Minibinder variants against a Rap1a immunity protein domain

The target is a Rap1a immunity protein domain-containing protein from Alphaproteobacteria, and the sequence used may be just one domain of it. The site is mostly helical, combining a largely hydrophobic stretch near the N-terminus with helix and loop residues from the second half of the chain.

Target sequence: MIKNYFKFLKILLLAQITVLSGNNLAIAEENTYFLTSKSLLTYCQSNLPAEDGICQGYLAGVTDSVYSGHLSDFISICVPKGITTSELKALFISYATEYPEFFDRAADGLFTDALASKFSC

The starting design is a 74-residue minibinder with four helices: SLSYEERAKIILVKLSQDVAREGKVEELIALADEAEKNGKKGVDQIMAFVDKLKLLTPLEKQIYKNTLEEIKNA

Predicted starting complex, target first:
């Protein structure tokens, strides 16, 4: 059991080396996404109603995808039933400012981290 | 939903990609070889290695370590 998983992992890693030697076919983990964590943080800290609306709507949408269970195969997050978008905004601002090294990361991934950190099951 | 084996393989694919992004593929190959030979102790070394990766968020580290723990105990 253990041996088969690590044989598989070694094959994956050896493939990474082979790709590098033949002109790097992008090992692109980055998907096309609309917001970085920095750009979402900028919206969330804005006093302009339109920008604040983008922040709260985005965070609500990500939170709904956690509720739908699409991420349940990989992580366990228990968001409280009565949570408000203002609470989501405060959570994201706090978490993003704590981790400025992740500003270039996709916003939904960082916010999912924040939800998992605050609302672990 | 995904089977345990399907989920574990998906996570190992993602881990290999993240390690390649940090330029540490050869280090993980050596640790994987050790885990293949020494089982549970080798898996613990990989979990420690994951904690040292600099481009991973705390959630990503936890997901990888949870999966490695499941593999260790399966």
């Amino acid at each position: 059991m253990i041996k088969n998983y690590f044989k598989f992992l070694k094959i994956l890693l050896l493939a990474q080396i082979t790709v590098l030697s033949g002109n790097n076919l992008a090992i692109a983990e980055e998907n096309t996404y609309f917001l970085t964590s920095k750009s979402l943080l900028t919206y969330c800290q804005s006093n302009l109603p339109a920008e604040d609306g983008i922040c709260q709507g985005y965070l609500a949408g990500v939170t709904d995808s956690v509720y739908s269970g699409h991420l349940s195969d990989f992580i366990s997050i228990c968001v409280p039933k009565g949570i408000t978008t203002s609470e989501l905004k405060a959570l994201f601002i706090s978490y993003a400012t704590e981790y400025p090294e992740f500003f270039d990361r996709a916003a939904d991934g960082l916010f999912t981290d924040a939800l998992a950190s605050k609302f672990s099951c | 939903s995904l089977s345990y084996e399907e989920r574990a393989k998906i996570i190992l694919v993602k881990l290999s990609q993240d390690v390649a992004r940090e330029g540490k593929v050869e280090e993980l190959i050596a640790l994987a070889d050790e885990a293949e030979k020494n089982g549970k102790k080798g898996v613990d070394q990989i979990m420690a290695f994951v904690d040292k990766l600099k481009l991973l968020t705390p959630l990503e580290k936890q997901i990888y370590k949870n999966t490695l723990e499941e593999i260790k105990n399966a």

Every structure and binding outcome here is computed, not measured. Each variant mutates the binder and is compared with the running best, initially the starting design.

The first variant changes Arg7 to Asn and Ser16 to Glu, both in helix 1. As a result, predicted affinity decreases. Arg7 had rested on target Phe74, and Ser16 on target Leu12 and Leu13, but the variant has no reliable pose to inspect. A carboxylate among leucines could be costly, as could shortening residue 7, and the two effects cannot be separated.

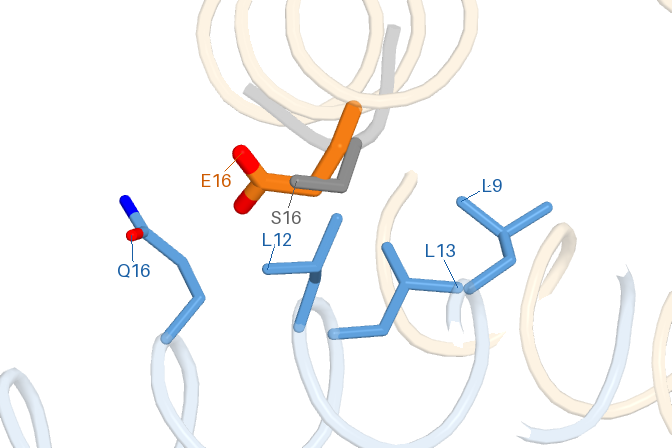
Ser16 to Glu near target Leu9, Leu12, Leu13 and Gln16, with the old side chain gray, the new one orange and target residues blue. Here and below, any dashes link polar atoms that lie close in one sampled model; the discussion ignores those that don't recur across predictions.

With Val25 to Ala in helix 2, the modelled complex seems just as tightly bound. Valine touches target Leu13 and Ile17, while alanine reaches only Ile17. A like-charge approach between binder Arg21 and target Arg105 also disappears. The extra bulk of valine appears dispensable, though the running best retains it.

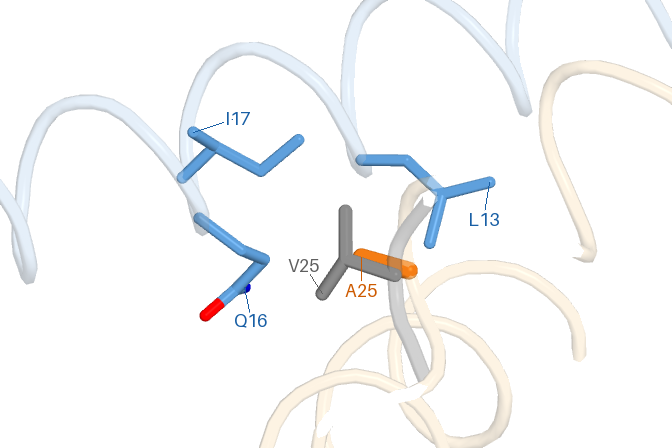
Val25 to Ala beside target Leu13, Gln16 and Ile17.

The predicted summary for Val13 to Ile in helix 1 with Ala32 to Leu in helix 2 is a neutral change. Ile13 keeps the contacts with target Phe8 and Leu12, and Leu32 adds target Leu9 to Phe6 and Lys10. Other contacts shift, with binder Leu28 losing that same Leu9, so the added bulk may simply redistribute the packing. Neither mutation is kept.

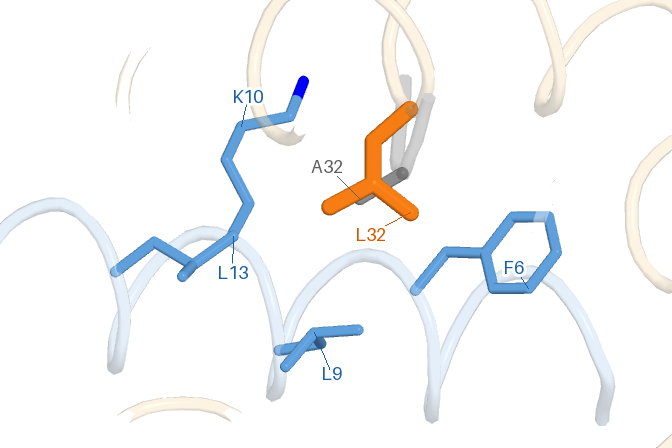
Ala32 to Leu among target Phe6, Leu9, Lys10 and Leu13.

With Glu36 to Gln in helix 2, predicted binding holds steady. The salt bridge to target Lys10 becomes a hydrogen bond, and the amide also bonds to the backbone of target Lys3 while lying against Phe6 and Lys7. A neutral polar group seems an adequate substitute here. The running best keeps Glu36.

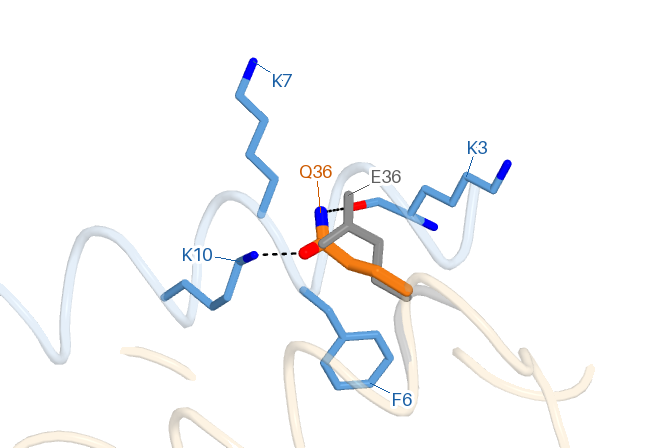
Glu36 to Gln near target Lys3, Phe6, Lys7 and Lys10.

Next comes Leu56 to Ile, in the loop before helix 4, and computed affinity holds. Leucine only grazes target Phe102, and isoleucine only grazes Phe102 and Arg105. With so little contact, the shape of the side chain probably matters little. Leu56 stays.

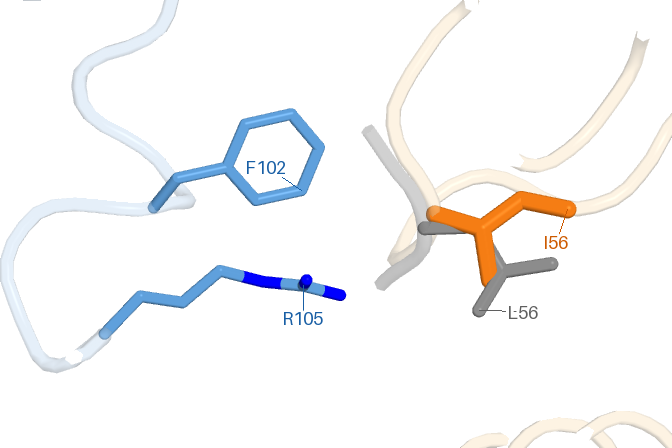
Leu56 to Ile near target Phe102 and Arg105.

With Arg7 to Lys and Ala74 to Asp, the predicted complex seems as tightly bound as before. Lys7 still lies on target Phe74 and adds packing and a backbone hydrogen bond with target Asp73. At the binder's C-terminus, where alanine had no lasting contact, Asp74 brushes target Met1 and Tyr5. Lysine plausibly serves as another long, positive side chain, but the pair is not carried forward.

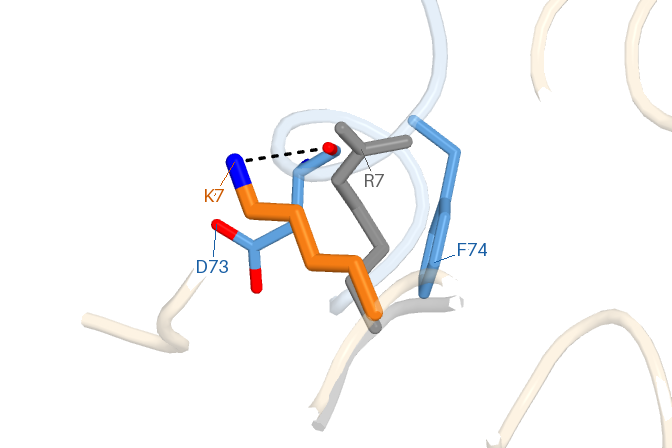
Arg7 to Lys beside target Asp73 and Phe74.

For Met47 to Ile in helix 3 with Gln62 to Arg in helix 4, the predicted summary is a large improvement. Residue 47 has no stable target contact in either form. Gln62 had none either, but Arg62 lies against target Ala116 and hydrogen-bonds to its backbone, an interaction well suited to a long side chain tipped with donors. The backbone of binder Leu59 also gains a hydrogen bond to target Asp113. The contacts point to Arg62, although Ile47 could contribute from within the binder. This variant becomes the running best.

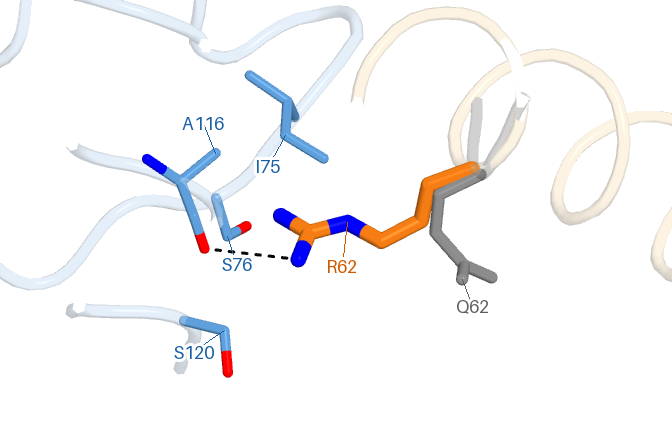
Gln62 to Arg near target Ile75, Ser76, Ala116 and Ser120.

With Ile71 to Ser in helix 4, modelled binding is about unchanged. Isoleucine covers target Ile2, Tyr5 and Phe6, whereas serine touches only Ile2. Small gains and losses occur elsewhere, and the hydrophobic contact near the binder's end appears not to be essential. Ile71 remains in the running best.

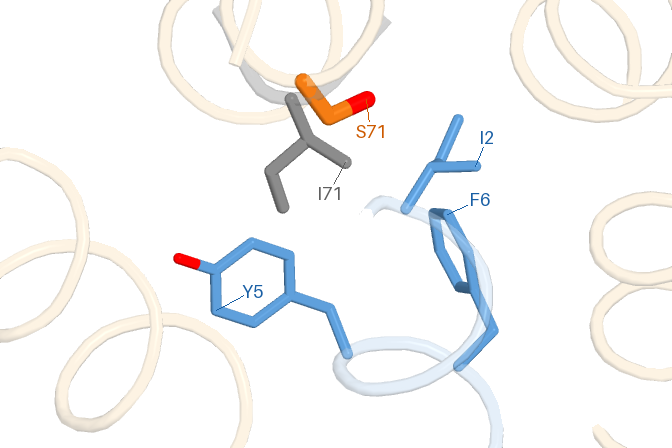
Ile71 to Ser beside target Ile2, Tyr5 and Phe6.

As a result of Arg62 to Tyr, predicted affinity decreases sharply. The packing and backbone hydrogen bond at target Ala116 both vanish, and tyrosine finds no lasting partner. Its rigid ring presumably cannot follow the path of arginine. Since binder Ile47 is still present, this isolates Arg62 as important, and arginine stays.

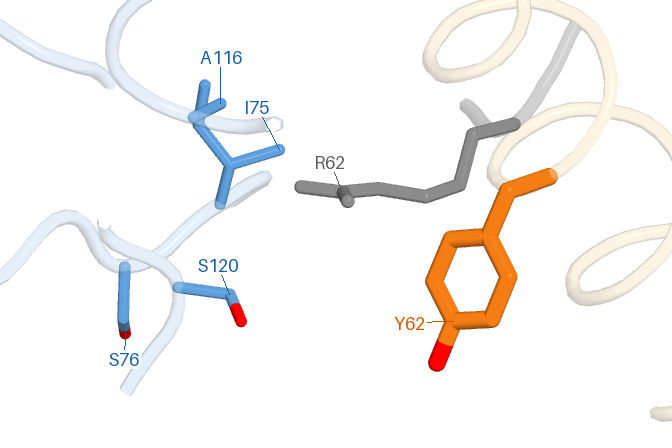
Arg62 to Tyr near target Ile75, Ser76, Ala116 and Ser120.

With Asp33 to Leu in helix 2, the modelled complex seems much more loosely bound. Aspartate forms a salt bridge with target Lys10, which leucine cannot do, and the variant cannot be placed on the target with confidence. The charge pair may help position helix 2, but that is an inference from the earlier structure. The mutation is dropped.

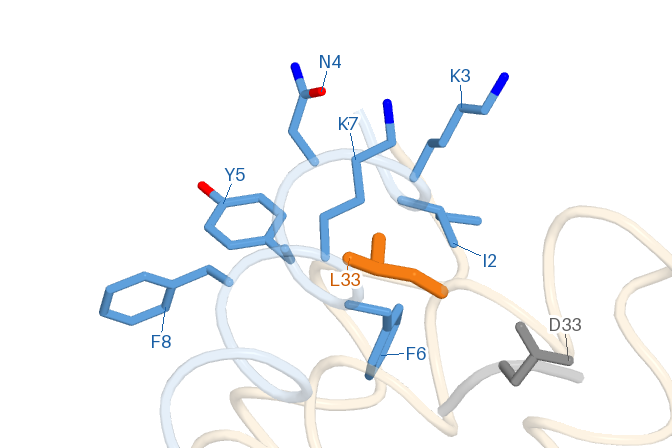
Asp33 to Leu, with the variant laid onto the earlier design's pose and target residues Ile2 through Phe8 drawn.

The computed summary for Arg62 to Lys is a setback. Lysine settles on target Ile75 and loses both interactions with Ala116, while binder Arg21 again approaches the like-charged target Arg105. Positive charge alone is evidently not enough, and the reach and broad guanidinium group of arginine probably matter. The running best is unchanged.

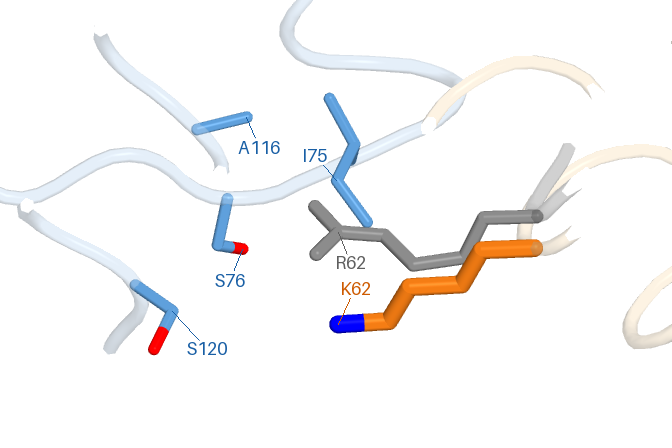
Arg62 to Lys near target Ile75, Ser76, Ala116 and Ser120.

With Leu55 to Ser, in the loop before helix 4, and Arg62 to Ser, predicted binding weakens. The backbone of Leu55 had hydrogen-bonded to target Arg105, but Ser55 only skims Arg105 and Phe102. Ser62 makes no lasting contact, and the bond from the binder's Leu59 backbone to target Asp113 is lost. The result fits the other replacements of Arg62, leaving the role of residue 55 unresolved. Both mutations are discarded.

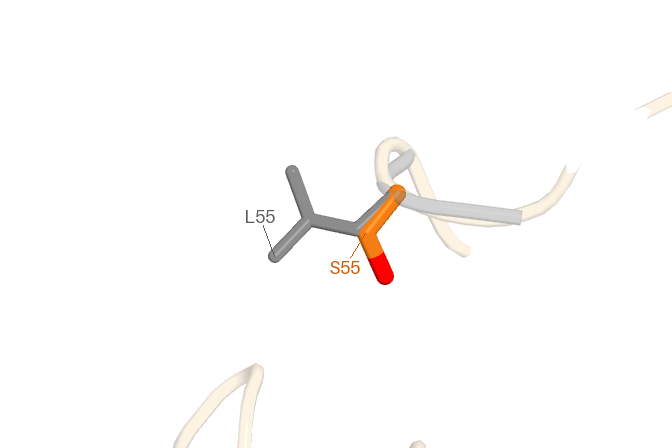
Leu55 to Ser, with no target residue close enough to be drawn.

As a result of Leu28 to Ala in helix 2, predicted affinity increases. Leucine touches target Leu9 and Leu13, and alanine only Leu13. However, binder Ser16 and Val19 gain contact with target Leu12 and Leu13 respectively, and the backbone of binder Leu2 bonds to target Asp73, while contacts from binder Glu5 and Ala32 recede. Removing bulk may let helix 1 settle more favorably. The variant becomes the running best.

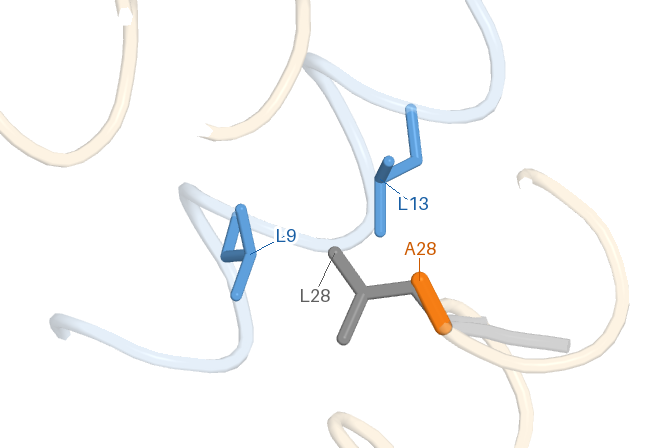
Leu28 to Ala beside target Leu9 and Leu13.

With Tyr4 to Leu in helix 1, the modelled complex seems more tightly bound. Tyrosine lies against target Tyr5, which leucine hardly reaches. Binder Arg7 also loses its hydrogen bond to the backbone of target Asp73, and binder Ile71 leaves target Ile2. The contacts do not explain the gain, though leucine's preference for helices might contribute. Leu4 joins the running best.

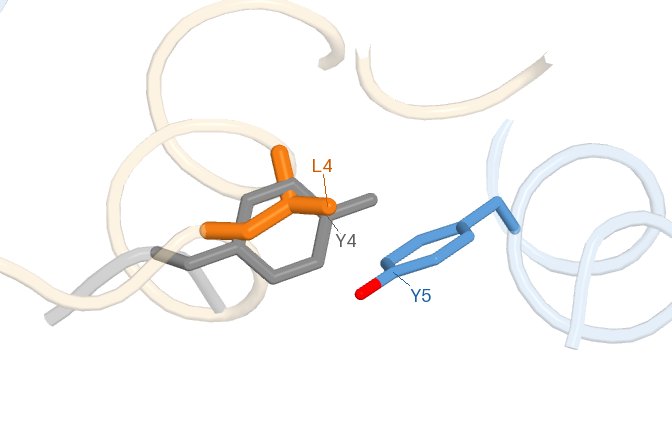
Tyr4 to Leu beside target Tyr5.

The predicted summary for Gly39 to Met, in the loop after helix 2, is a neutral change. Glycine is only in faint contact with target Ile2, while methionine lies on target Phe6. Binder Glu36 shifts from target Lys3 to Phe6 as binder Leu68 leaves that ring, suggesting an exchange of partners with no net benefit. Gly39 stays.

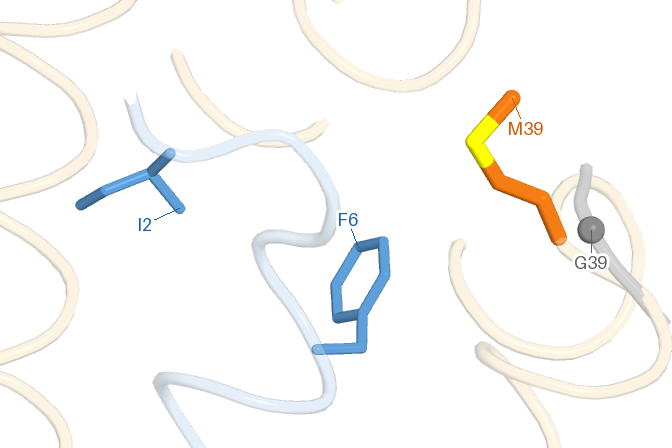
Gly39 to Met near target Ile2 and Phe6.

With Pro58 to Arg at the start of helix 4, computed binding weakens greatly. Proline sits against target Tyr99, and arginine replaces that packing with a hydrogen bond to the same residue. The compact ring probably both suits the aromatic surface and steadies the start of the helix, roles a flexible, charged side chain would fill poorly. Proline is retained.

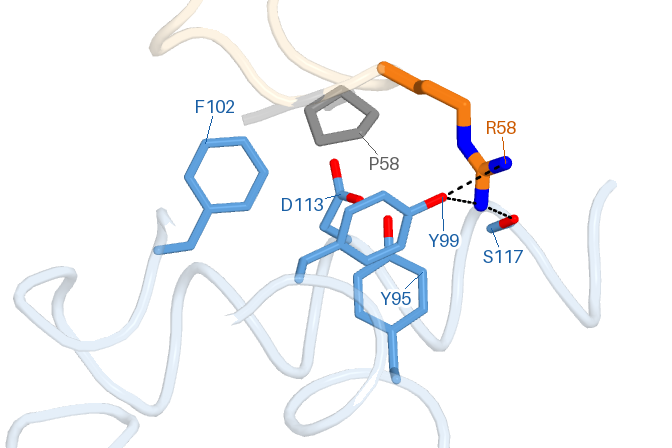
Pro58 to Arg among target Tyr95, Tyr99, Phe102, Asp113 and Ser117.

As a result of Arg7 to Tyr, predicted affinity falls steeply. Arginine lies across target Asp73 and Phe74, but tyrosine keeps only Phe74, and binder Ile63 loses its own contact with that ring. Together with the tolerated lysine and the weaker asparagine variant, both tested with a second mutation, this suggests a preference for a long, flexible, positive side chain beside the aspartate. Arg7 stays.

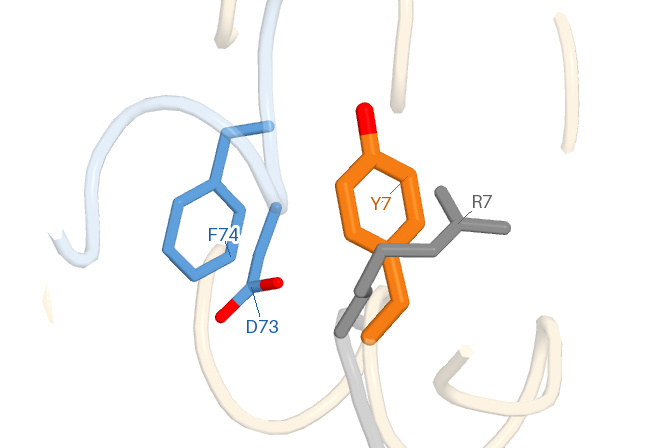
Arg7 to Tyr beside target Asp73 and Phe74.

With Thr57 to Ser, just before helix 4, the modelled complex seems far more loosely bound. Serine preserves the hydrogen bond to target Asp113 and the contact with target Phe102, but no longer packs against Asp113, and the backbone of binder Leu59 loses its bond to that aspartate. The methyl group of threonine may hold this turn in the geometry that supports both hydrogen bonds. The mutation is not kept.

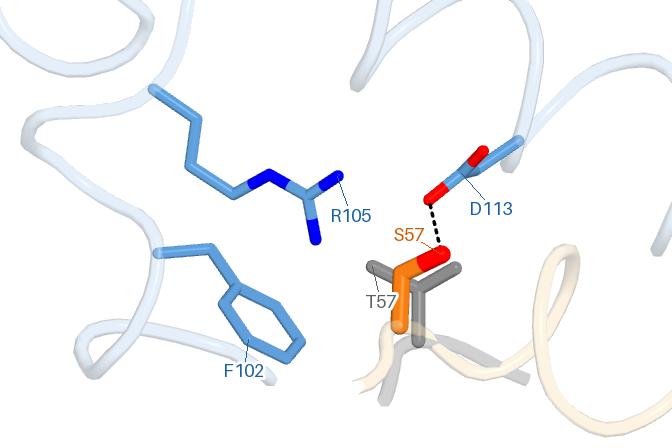
Thr57 to Ser near target Phe102, Arg105 and Asp113.

For Glu5 to Gln in helix 1 with Leu59 to Trp in helix 4, the predicted summary is a large setback. Residue 5 scarcely meets target Tyr5 in either form. Leu59 fits among target Ile75, Thr112, Asp113 and Ala116, while tryptophan extends to Leu71 and Gly109 and gives up both Ala116 and its backbone hydrogen bond to Asp113. An oversized ring is the likelier cause, although neither mutation is tested alone. The pair is set aside.

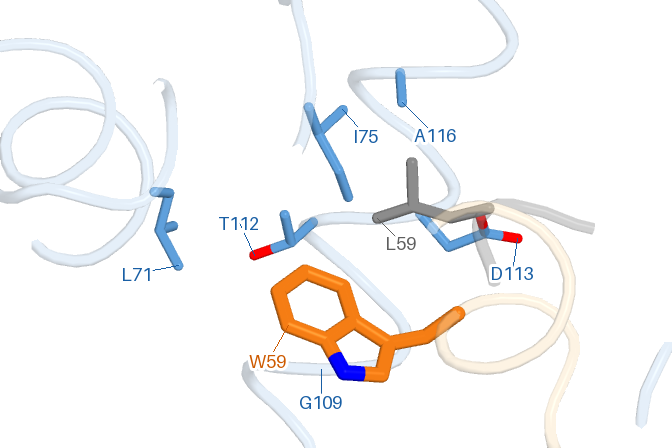
Leu59 to Trp among target Leu71, Ile75, Gly109, Thr112, Asp113 and Ala116.

The overall best design carries Tyr4 to Leu, Leu28 to Ala, Met47 to Ile and Gln62 to Arg. Its interface is modelled with confidence, and it is predicted to bind far better than the starting design.

Final sequence: SLSLEERAKIILVKLSQDVAREGKVEEAIALADEAEKNGKKGVDQIIAFVDKLKLLTPLEKRIYKNTLEEIKNA

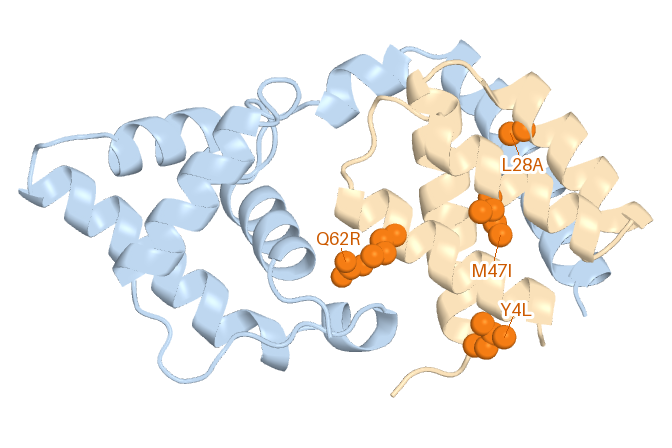
The whole final complex, with the target pale blue, the binder pale orange and side chains that differ from the start shown as orange spheres.

Against this target, the predictions favor a precise fit around the start of the binder's helix 4. That means threonine at 57 bonding to target Asp113, proline at 58 against target Tyr99, probably a leucine-sized side chain at 59 with its backbone also bonded to Asp113, and arginine at 62 reaching the backbone of target Ala116. They also favor a long, positive residue at binder position 7 beside target Asp73 and Phe74, and aspartate at 33 paired with target Lys10. Position 36 accepts glutamate or glutamine.

Along the target's hydrophobic N-terminal helix, the modelled packing is more forgiving. Binder residues such as Leu12, Val13 and Ile29 cover this surface, though extra bulk at 13, 32 or 39 brings no predicted gain, and 25 and 71 tolerate smaller side chains. Alanine is preferred to leucine at 28, and leucine to tyrosine at 4. The predictions argue against tyrosine at 7, leucine at 33, serine at 57, arginine at 58 and any tested replacement for Arg62. With less certainty, since each came paired with another mutation, they also discourage glutamate at 16 and tryptophan at 59.